# Reading a nanobody interface with a bacterial DUF503 protein

The target is a bacterial DUF503 domain-containing protein.

Target sequence: MHIAILTVSISLPGCRSLKEKRQRMGGIHERFGRNPAVAVCESGERDRLDASEWTFVVVAQESQKVESLCNEIEERLLRSVDGRVGEMTREWL

Starting nanobody, numbered sequentially rather than by an antibody scheme: QVQLVESGGGLVQAGGSLRLSCAASGSDVSNSWRGWYRQAPGKQRELVAAITSSGYLYYADSVKGRFTLSRDNAKNTVYLQMNSLKPEDTAVYYCNVGTRRAYWGQGTQVTVSS

Folding the sequences together gives this model.
């Protein structure tokens, strides 16, 4: 069993309200949270309009599967998140 | 274990060009995410350009059209060609490889004078 934690910073320059932030960020949980191998939550910057931090916990029997899931999460965020992707870091347990 | 060596930074006049290199050594990194970040004094590190494991290319809006990312898999090296440089591009540039854990180089200074 292998576990990785992927932390992603997202900036939202020009975001003017919490309603706008929720609309731009709200799909992340639903998009990734349906996969039973992935737990996802907003883990920081909740009080800021122009920044958000998201954490993904990925678990699988094989390390190559964990790596593949992390790669997919990163690419899907880069392709489609309504914000500026910042640092993406992985930590293995 | 992965080691990263950035090179190619320096001082250049506005409108000039620089080519940054990031050579990776160690474990197989051919299918890994690779990217360039930059950090200006007093600012957070920002993602400038990346190539994903699938080959998808990403560029920040502030550099799109001016910067070009390329990969030489035979040398495990990623290049960032920076054209039409502006003073706003002044920063320490870091390469990163996102395989098992984030690996960062020491950074290379890019200074663009007006």
């Amino acid at each position: 069993m292998h576990i990785a934690i992927l932390t992603v910073s997202i900036s939202l320059p020009g975001c003017r309200s919490l309603k706008e932030k929720r609309q731009r960020m709200g799909g992340i949980h639903e998009r990734f949270g349906r996969n039973p191998a992935v737990a996802v939550c907003e883990s920081g910057e909740r009080d800021r309009l122009d920044a958000s931090e998201w954490t993904f916990v990925v678990v699988a029997q094989e390390s190559q599967k964990v790596e593949s899931l992390c790669n997919e999460i990163e690419e899907r965020l880069l392709r489609s998140v309504d914000g500026r992707v910042g640092e993406m870091t992985r930590e293995w347990l | 274990q992965v080691q990263l060596v950035e090179s190619g930074g320096g001082l250049v006049q506005a409108g000039g060009s620089l080519r940054l290199s990031c050579a990776a050594s160690g474990s197989d990194v051919s299918n890994s995410w690779r990217g360039w970040y930059r950090q200006a004094p007093g600012k957070q590190r920002e993602l400038v350009a990346a190539i994903t494991s699938s080959g998808y290319l990403y560029y920040a809006d502030s550099v799109k059209g001016r910067f070009t990312l390329s990969r030489d898999n035979a040398k495990n090296t990623v290049y960032l060609q920076m054209n039409s440089l502006k003073p706003e591009d002044t920063a320490v540039y870091y390469c990163n490889v996102g395989t098992r854990r984030a690996y960062w180089g020491q950074g290379t200074q890019v200074t663009v004078s007006s």

Every structure and outcome here reflects how a prediction model sees the interface, and none is a laboratory measurement.

## 1. G98R and R101W

With G98R and R101W together in CDR3, the mutant ranks about level with the starting design, which remains the running best. Gly98 makes a backbone hydrogen bond to target Arg90. Arg98 instead forms a salt bridge with target Glu74, and lies against target Met88 while hydrogen bonding to its backbone. Arg101 only grazes target Arg90, and Trp101 finds no steady partner.

Elsewhere, binder Glu46 gains a salt bridge with target Arg84, and binder Tyr37 loses its bond to the Met88 backbone. Arg98 also brings its positive charge close to target Arg90, so gains and costs may cancel.

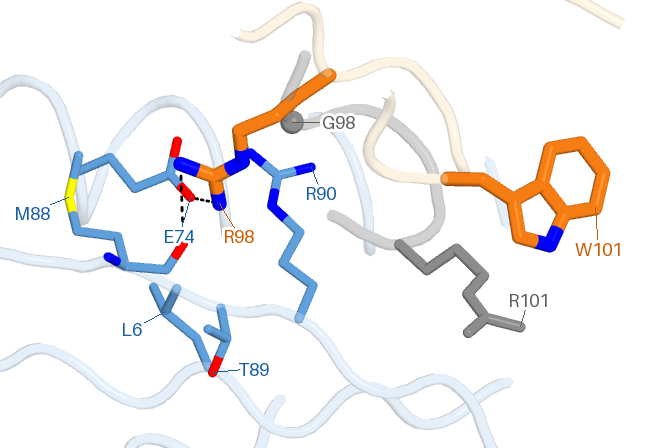
G98R and R101W near target Glu74, Met88 and Arg90, with old side chains in gray, new ones in orange and target residues in blue. Each close-up shows one of several predicted models, with close polar atoms joined by dashes; the text follows the consensus of the predictions, so the two can differ.

## 2. S54V and R101A

Pairing S54V in CDR2 with R101A in CDR3 gives a poorer predicted binder than the running best. Ser54 hydrogen bonds to Glu75 on a target helix, which valine's side chain cannot do, while alanine removes the long arginine that brushes target Arg90. The mutant cannot be placed reliably on the target. The missing hydroxyl is a plausible cause, but either replacement could be responsible.

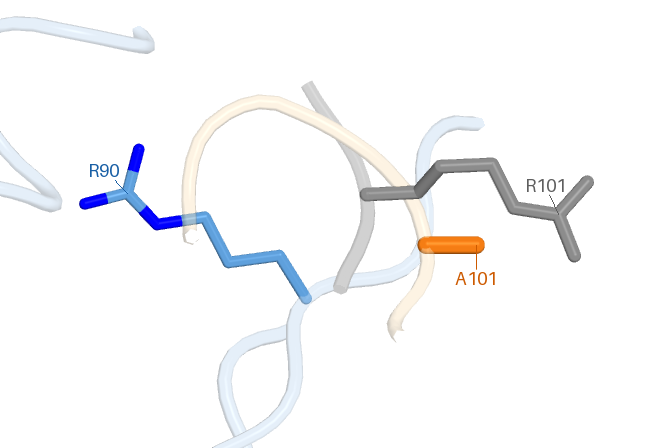
The R101A replacement, with target Arg90.

## 3. R100I

R100I, in CDR3, leaves predicted binding about the same. Arg100 rests against Trp92 on the target strand and makes a backbone hydrogen bond to it, whereas Ile100 only skims target Arg90. Giving up the Trp92 contacts costs nothing evident, which suggests they are dispensable here. The running best keeps its arginine.

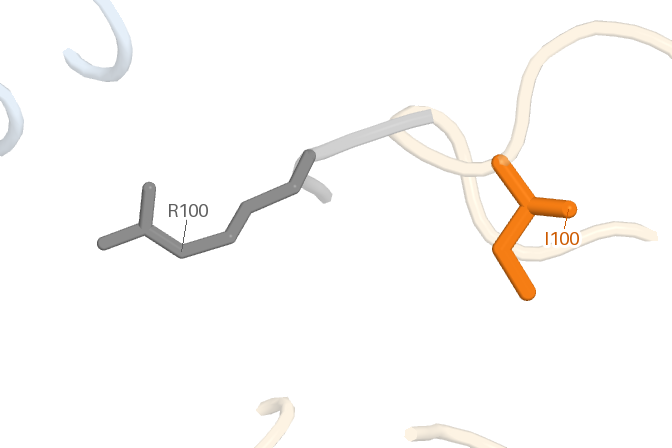
R100I, with the old binder laid onto the new pose and no target residue near enough to draw.

## 4. Y56N and R101G

The mutant carrying Y56N in CDR2 and R101G in CDR3 is predicted to bind more weakly. In the running best, the Tyr56 ring lies against target Glu75 and Arg79, and Arg101 just reaches target Arg90. Asparagine offers much less packing surface, and glycine may loosen the loop. With no dependable pose for the mutant, these remain inferences, and the two effects cannot be separated.

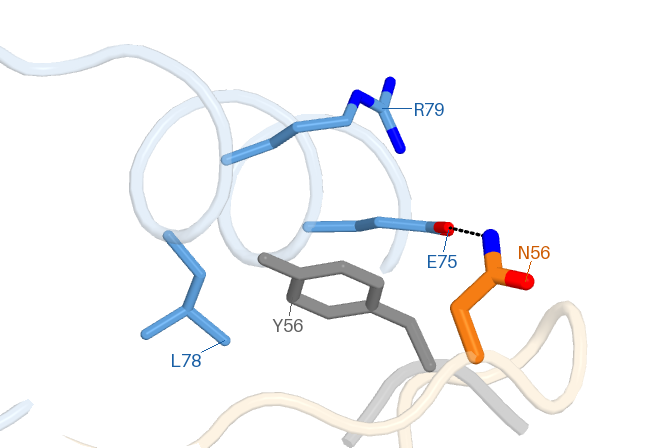
Y56N beside target Glu75, Leu78 and Arg79.

## 5. Y56Q

On its own, Y56Q ranks far lower than the running best. The aromatic ring that covers target Glu75 and Arg79 is gone, and the prediction no longer settles on a binding mode. Both target residues carry their charges on hydrocarbon stems, which a flat ring probably covers better than a flexible, polar glutamine can.

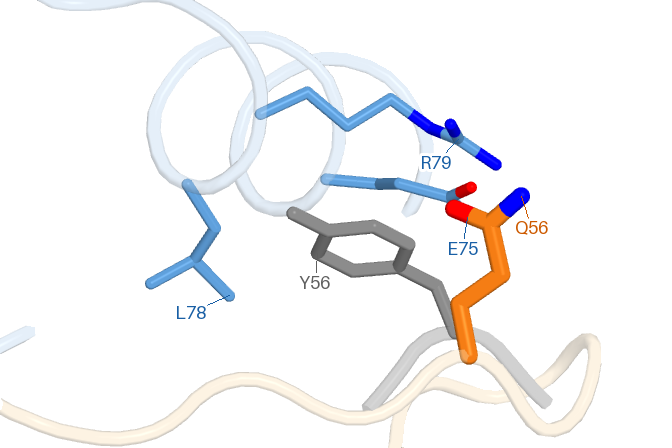
The Y56Q mutant laid onto the earlier design's pose, with target Glu75, Leu78 and Arg79.

## 6. S54F

S54F, in CDR2, makes the nanobody a poorer predicted binder. Phenylalanine cannot reproduce serine's hydrogen bond to target Glu75, and the mutant's placement is uncertain. Like valine earlier, it puts a larger, nonpolar group beside a carboxylate. Both results fit a preference for a small hydrogen bond donor at this position.

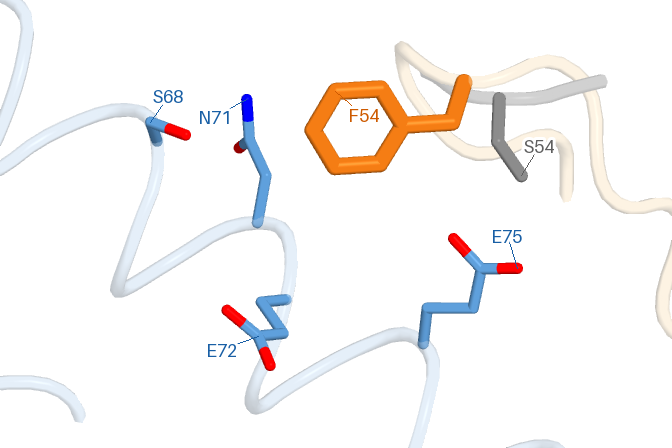
S54F among target Ser68, Asn71, Glu72 and Glu75.

## 7. W33L and T99G

Combining W33L in CDR1 with T99G in CDR3 yields a better predicted binder, and both replacements enter the running best. Trp33 leans on target Met88, while the smaller Leu33 makes light contact with target Glu74, Leu78 and Met88. Thr99 has a backbone hydrogen bond to target Arg90, which Gly99 merely brushes in this prediction. Binder Tyr37 also loses its bond to the Met88 backbone.

These thinner contacts do not explain the gain. Relief of crowding is possible, but neither replacement can be credited alone.

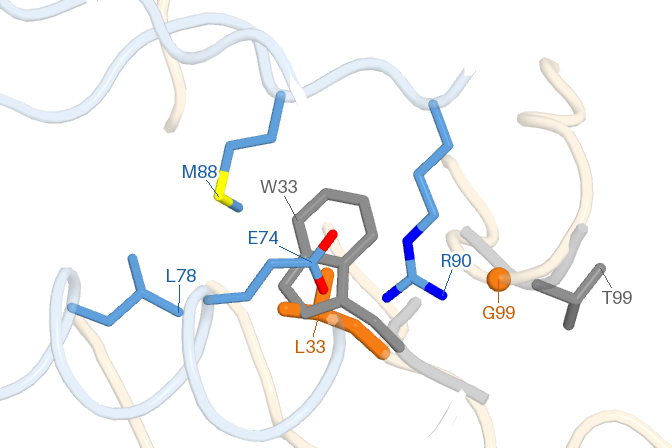
W33L and T99G, with target Glu74, Leu78, Met88 and Arg90.

## 8. R101N

With R101N in CDR3, the nanobody is predicted to bind far more weakly than the new running best. Arg101 has no stable contact with the target, yet the asparagine mutant cannot be docked with confidence, so direct contacts give no explanation. Loop conformation or overall charge may matter. Any such need seems to depend on context, since tryptophan is tolerated here alongside G98R.

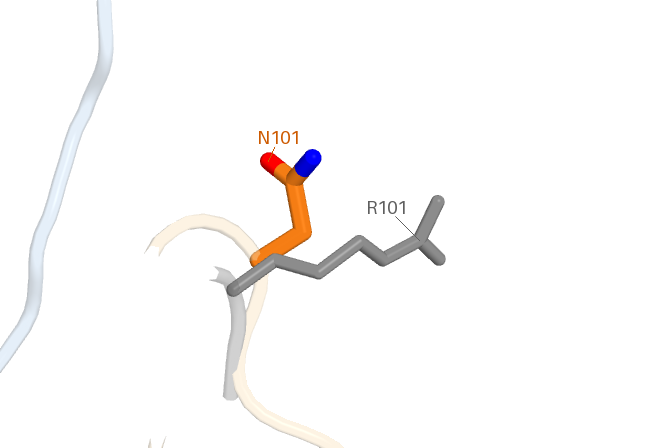
The R101N mutant laid onto the earlier design's pose, with no target residue close enough to show.

## 9. G99S

The CDR3 replacement G99S makes little difference to the ranking, and Gly99 stays. Glycine and serine each make only glancing contact with target Arg90, and the added hydroxyl gains no hydrogen bond to the target. The position apparently has room for a small side chain and does not require glycine's unusual backbone freedom.

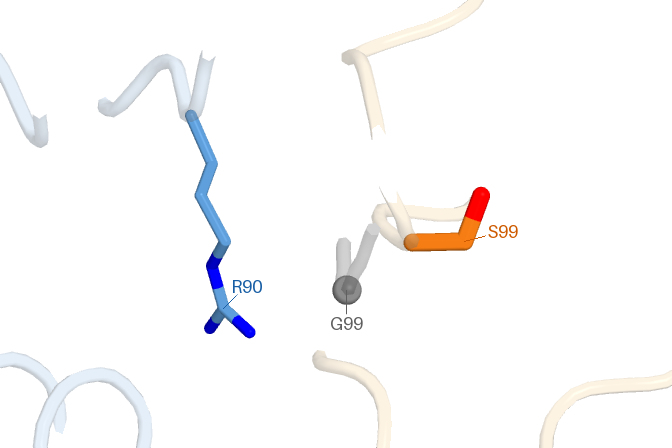
G99S next to target Arg90.

## 10. Y56Q

Y56Q, now made in the design carrying Leu33 and Gly99, gives a much poorer predicted binder. Here Tyr56 spans target Glu75, Leu78 and Arg79, and with glutamine no trustworthy pose emerges. The same large loss in two backgrounds argues that this CDR2 ring anchors the nanobody on the target helix.

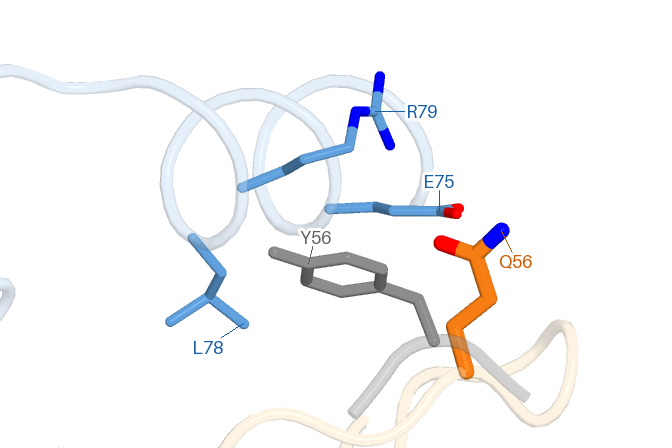
Y56Q against target Glu75, Leu78 and Arg79.

## 11. Y58D

Y58D, in CDR2, is predicted to bind about as well as the running best and is not kept. Aspartate preserves the contact that tyrosine makes with target Leu78 and adds a salt bridge to target Arg84. Meanwhile, binder framework residue Leu47 loses its packing against target Val85. The trade appears even, and this tyrosine looks much more replaceable than Tyr56.

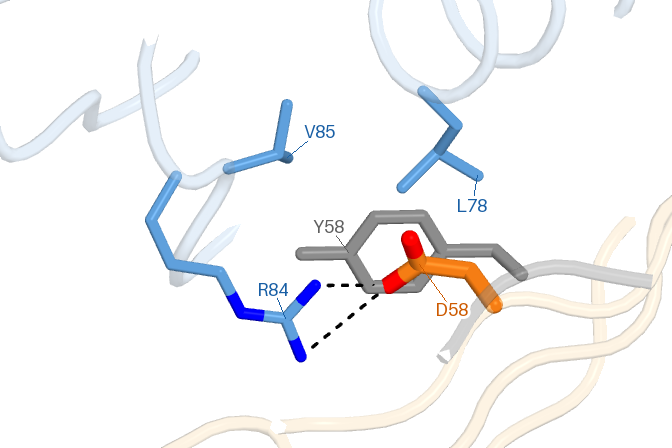
Y58D, with target Leu78, Arg84 and Val85.

## 12. S53T and Y58R

Together, the CDR2 replacements S53T and Y58R rank far lower. Thr53 sits against target Asn71, which Ser53 hardly reaches. Arg58 retains the tyrosine's contact with target Leu78 and adds a hydrogen bond to that residue's backbone.

The contacts look richer, so they do not account for the drop. A branched threonine could strain the loop, or arginine could be unwelcome near target Arg84, but this pair does not distinguish those ideas.

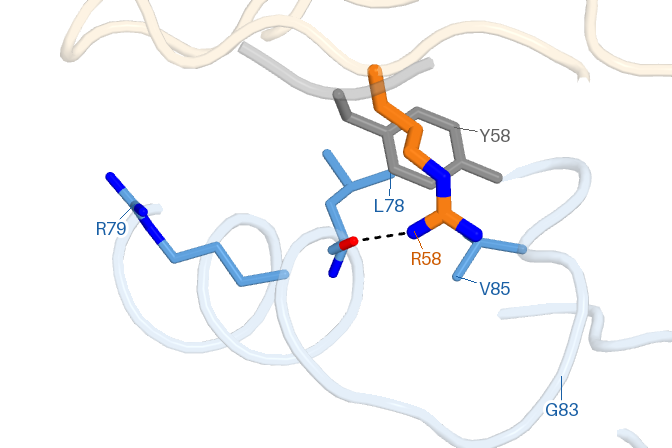
Y58R near target Leu78, Arg79, Gly83 and Val85.

## 13. T52Y

Predicted binding is far weaker with T52Y in CDR2. Thr52 both nestles against target Glu75 and hydrogen bonds to it, whereas the tyrosine mutant has no well-defined position on the target. Tyrosine also carries a hydroxyl, but at the far end of a rigid ring. It probably overshoots the carboxylate and crowds a space that suits threonine.

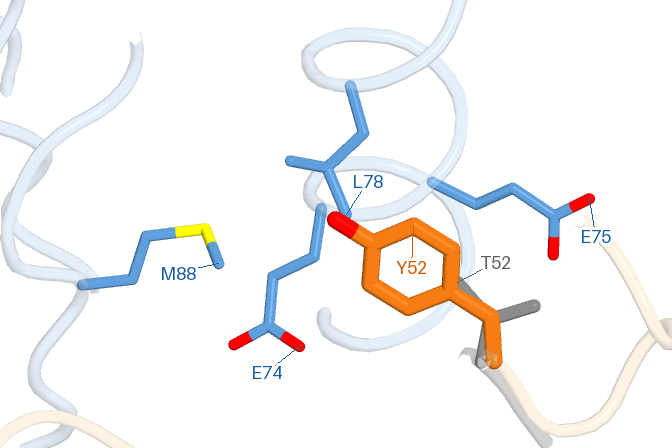
The T52Y mutant laid onto the earlier design's pose, with target Glu74, Glu75, Leu78 and Met88.

## 14. L33E

L33E, in CDR1, produces a far poorer predicted binder. Leu33 sits lightly among target Glu74, Leu78 and Met88. With glutamate, the nanobody adopts a different pose, in which the new side chain lies against Leu78. A likely reading is that the original site disfavors a carboxylate, which would be partly buried by hydrophobic residues and close to the negative charge of Glu74.

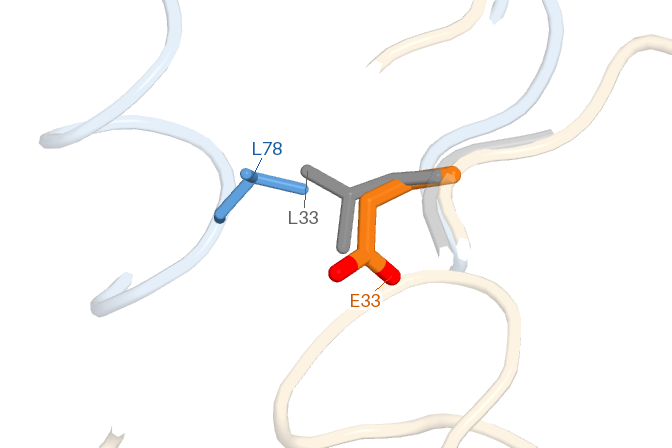
L33E and target Leu78, with the old binder laid onto the new pose.

## 15. A50V

The A50V mutant, altered in CDR2, ranks on a par with the running best, so Ala50 is retained. Valine makes fuller contact with target Leu78 than alanine does. Binder Leu47 shifts from target Val85 to Gly86, while binder Tyr58 gains contact with Val85 and a hydrogen bond to its backbone. The extra bulk seems to be absorbed by rearrangement, without net benefit.

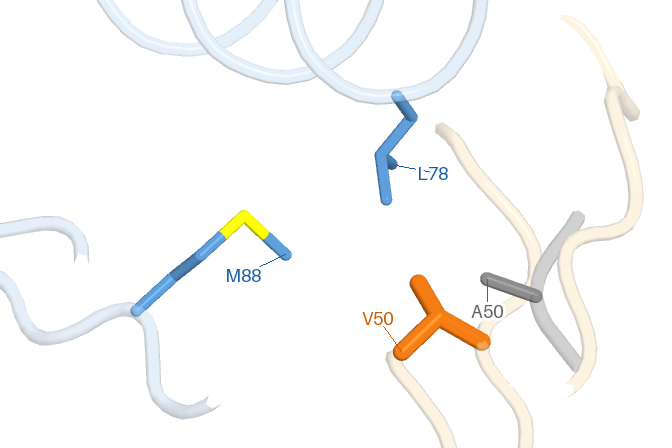
A50V beside target Leu78 and Met88.

## 16. L33R

With L33R in CDR1, the design ranks far lower. Leucine's light contacts with target Glu74, Leu78 and Met88 give way to a complex too uncertain to interpret. Arginine could in principle pair with Glu74, yet both charges now fare badly at this position. That points to the cost of burying a charge near Leu78 and Met88, more than to its sign.

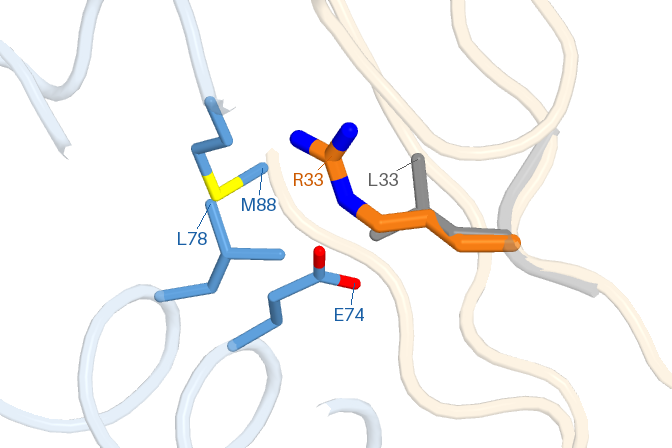
The L33R mutant laid onto the earlier design's pose, with target Glu74, Leu78 and Met88.

## 17. G98N

G98N, in CDR3, is predicted to bind more tightly and becomes the running best. In the preceding design, Gly98 has no persistent contact with the target. Asn98 hydrogen bonds to target Glu74 and to the backbone of target Met88, and also rests against that methionine.

The neutral amide thus links the target's helix and strand, which plausibly explains the gain. Arginine reaches the same partners in the first mutant but brings a like charge near target Arg90, although that comparison also involves R101W and a different background.

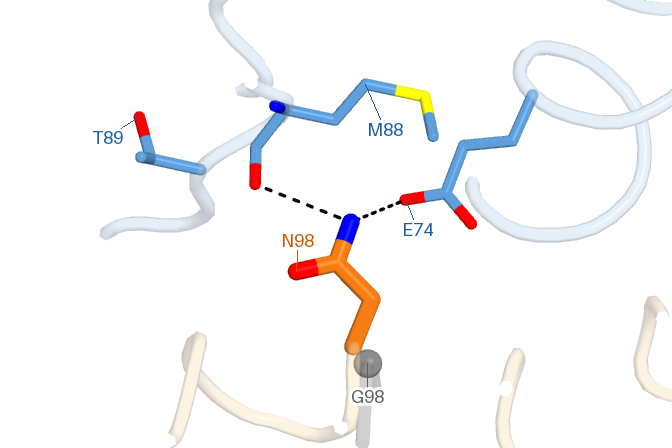
G98N, with target Glu74, Met88 and Thr89.

## 18. N98Q

Lengthening the same CDR3 side chain with N98Q gives a better predicted binder, which takes over as the running best. Gln98 keeps asparagine's hydrogen bonds to target Glu74 and the Met88 backbone, along with the packing against Met88. It now lies against Glu74 as well. The extra methylene probably fills the gap more snugly while leaving the amide within reach of both partners.

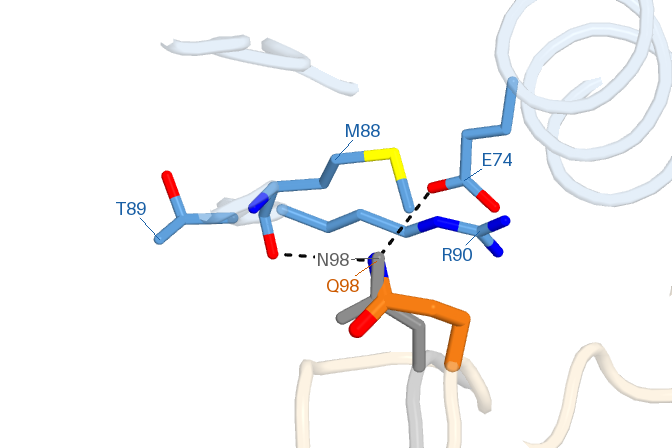
N98Q among target Glu74, Met88, Thr89 and Arg90.

## 19. Y58D

In the Gln98 background, Y58D leaves the ranking essentially unchanged and is not carried forward. Tyrosine and aspartate both contact target Leu78 from CDR2, and this time no salt bridge to target Arg84 appears. A level outcome with or without that bridge suggests that neither it nor the aromatic ring is decisive.

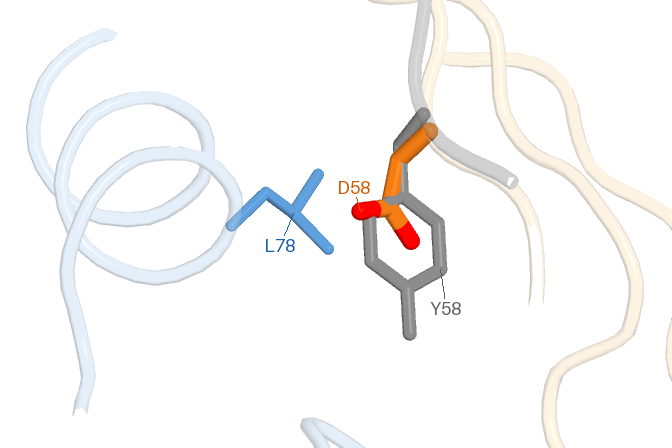
Y58D next to target Leu78.

## The best design and what this target wants

The best design overall is mutant 18, which differs from the start by W33L, G98Q and T99G. It ranks far higher than the starting nanobody, and its interface is predicted with confidence.

Final sequence: QVQLVESGGGLVQAGGSLRLSCAASGSDVSNSLRGWYRQAPGKQRELVAAITSSGYLYYADSVKGRFTLSRDNAKNTVYLQMNSLKPEDTAVYYCNVQGRRAYWGQGTQVTVSS

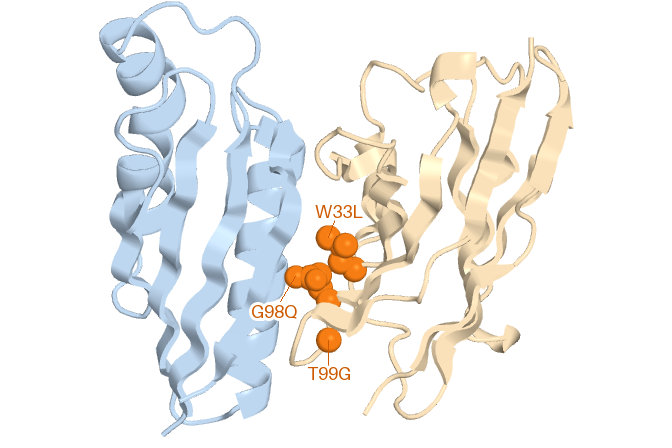
The whole final complex, with the target in pale blue, the binder in pale orange and the side chains that differ from the start as orange spheres.

The predictions favor a binder that holds the target's helix and strand together. On the helix, they favor small hydroxyl side chains at binder positions 52 and 54 to hydrogen bond with target Glu75, and an aromatic ring at 56 to cover target Glu75, Leu78 and Arg79. Between helix and strand, they favor a neutral amide at binder position 98, glutamine over asparagine, joining target Glu74 to Met88. Binder position 33 suits a hydrophobic residue against Met88, though leucine's advantage over tryptophan is seen only together with T99G.

Along the strand, binder Tyr37 hydrogen bonds to the backbone of target Gly86, and binder Arg45 forms a salt bridge with target Glu87, but no mutant tests these framework residues. In the final model, binder Gly99 and Arg100 make backbone hydrogen bonds to target Arg90 and Trp92, respectively, and Arg100 also pairs with target Glu67. Even so, serine at 99 and isoleucine at 100 are tolerated where tried, as are valine at 50 and aspartate at 58.

The predictions disfavor either charge at binder position 33, a bulky ring at 52, larger nonpolar groups at 54, an amide in place of Tyr56, and the combination of S53T with Y58R. They also favor keeping binder Arg101, even though it has little direct contact with the target.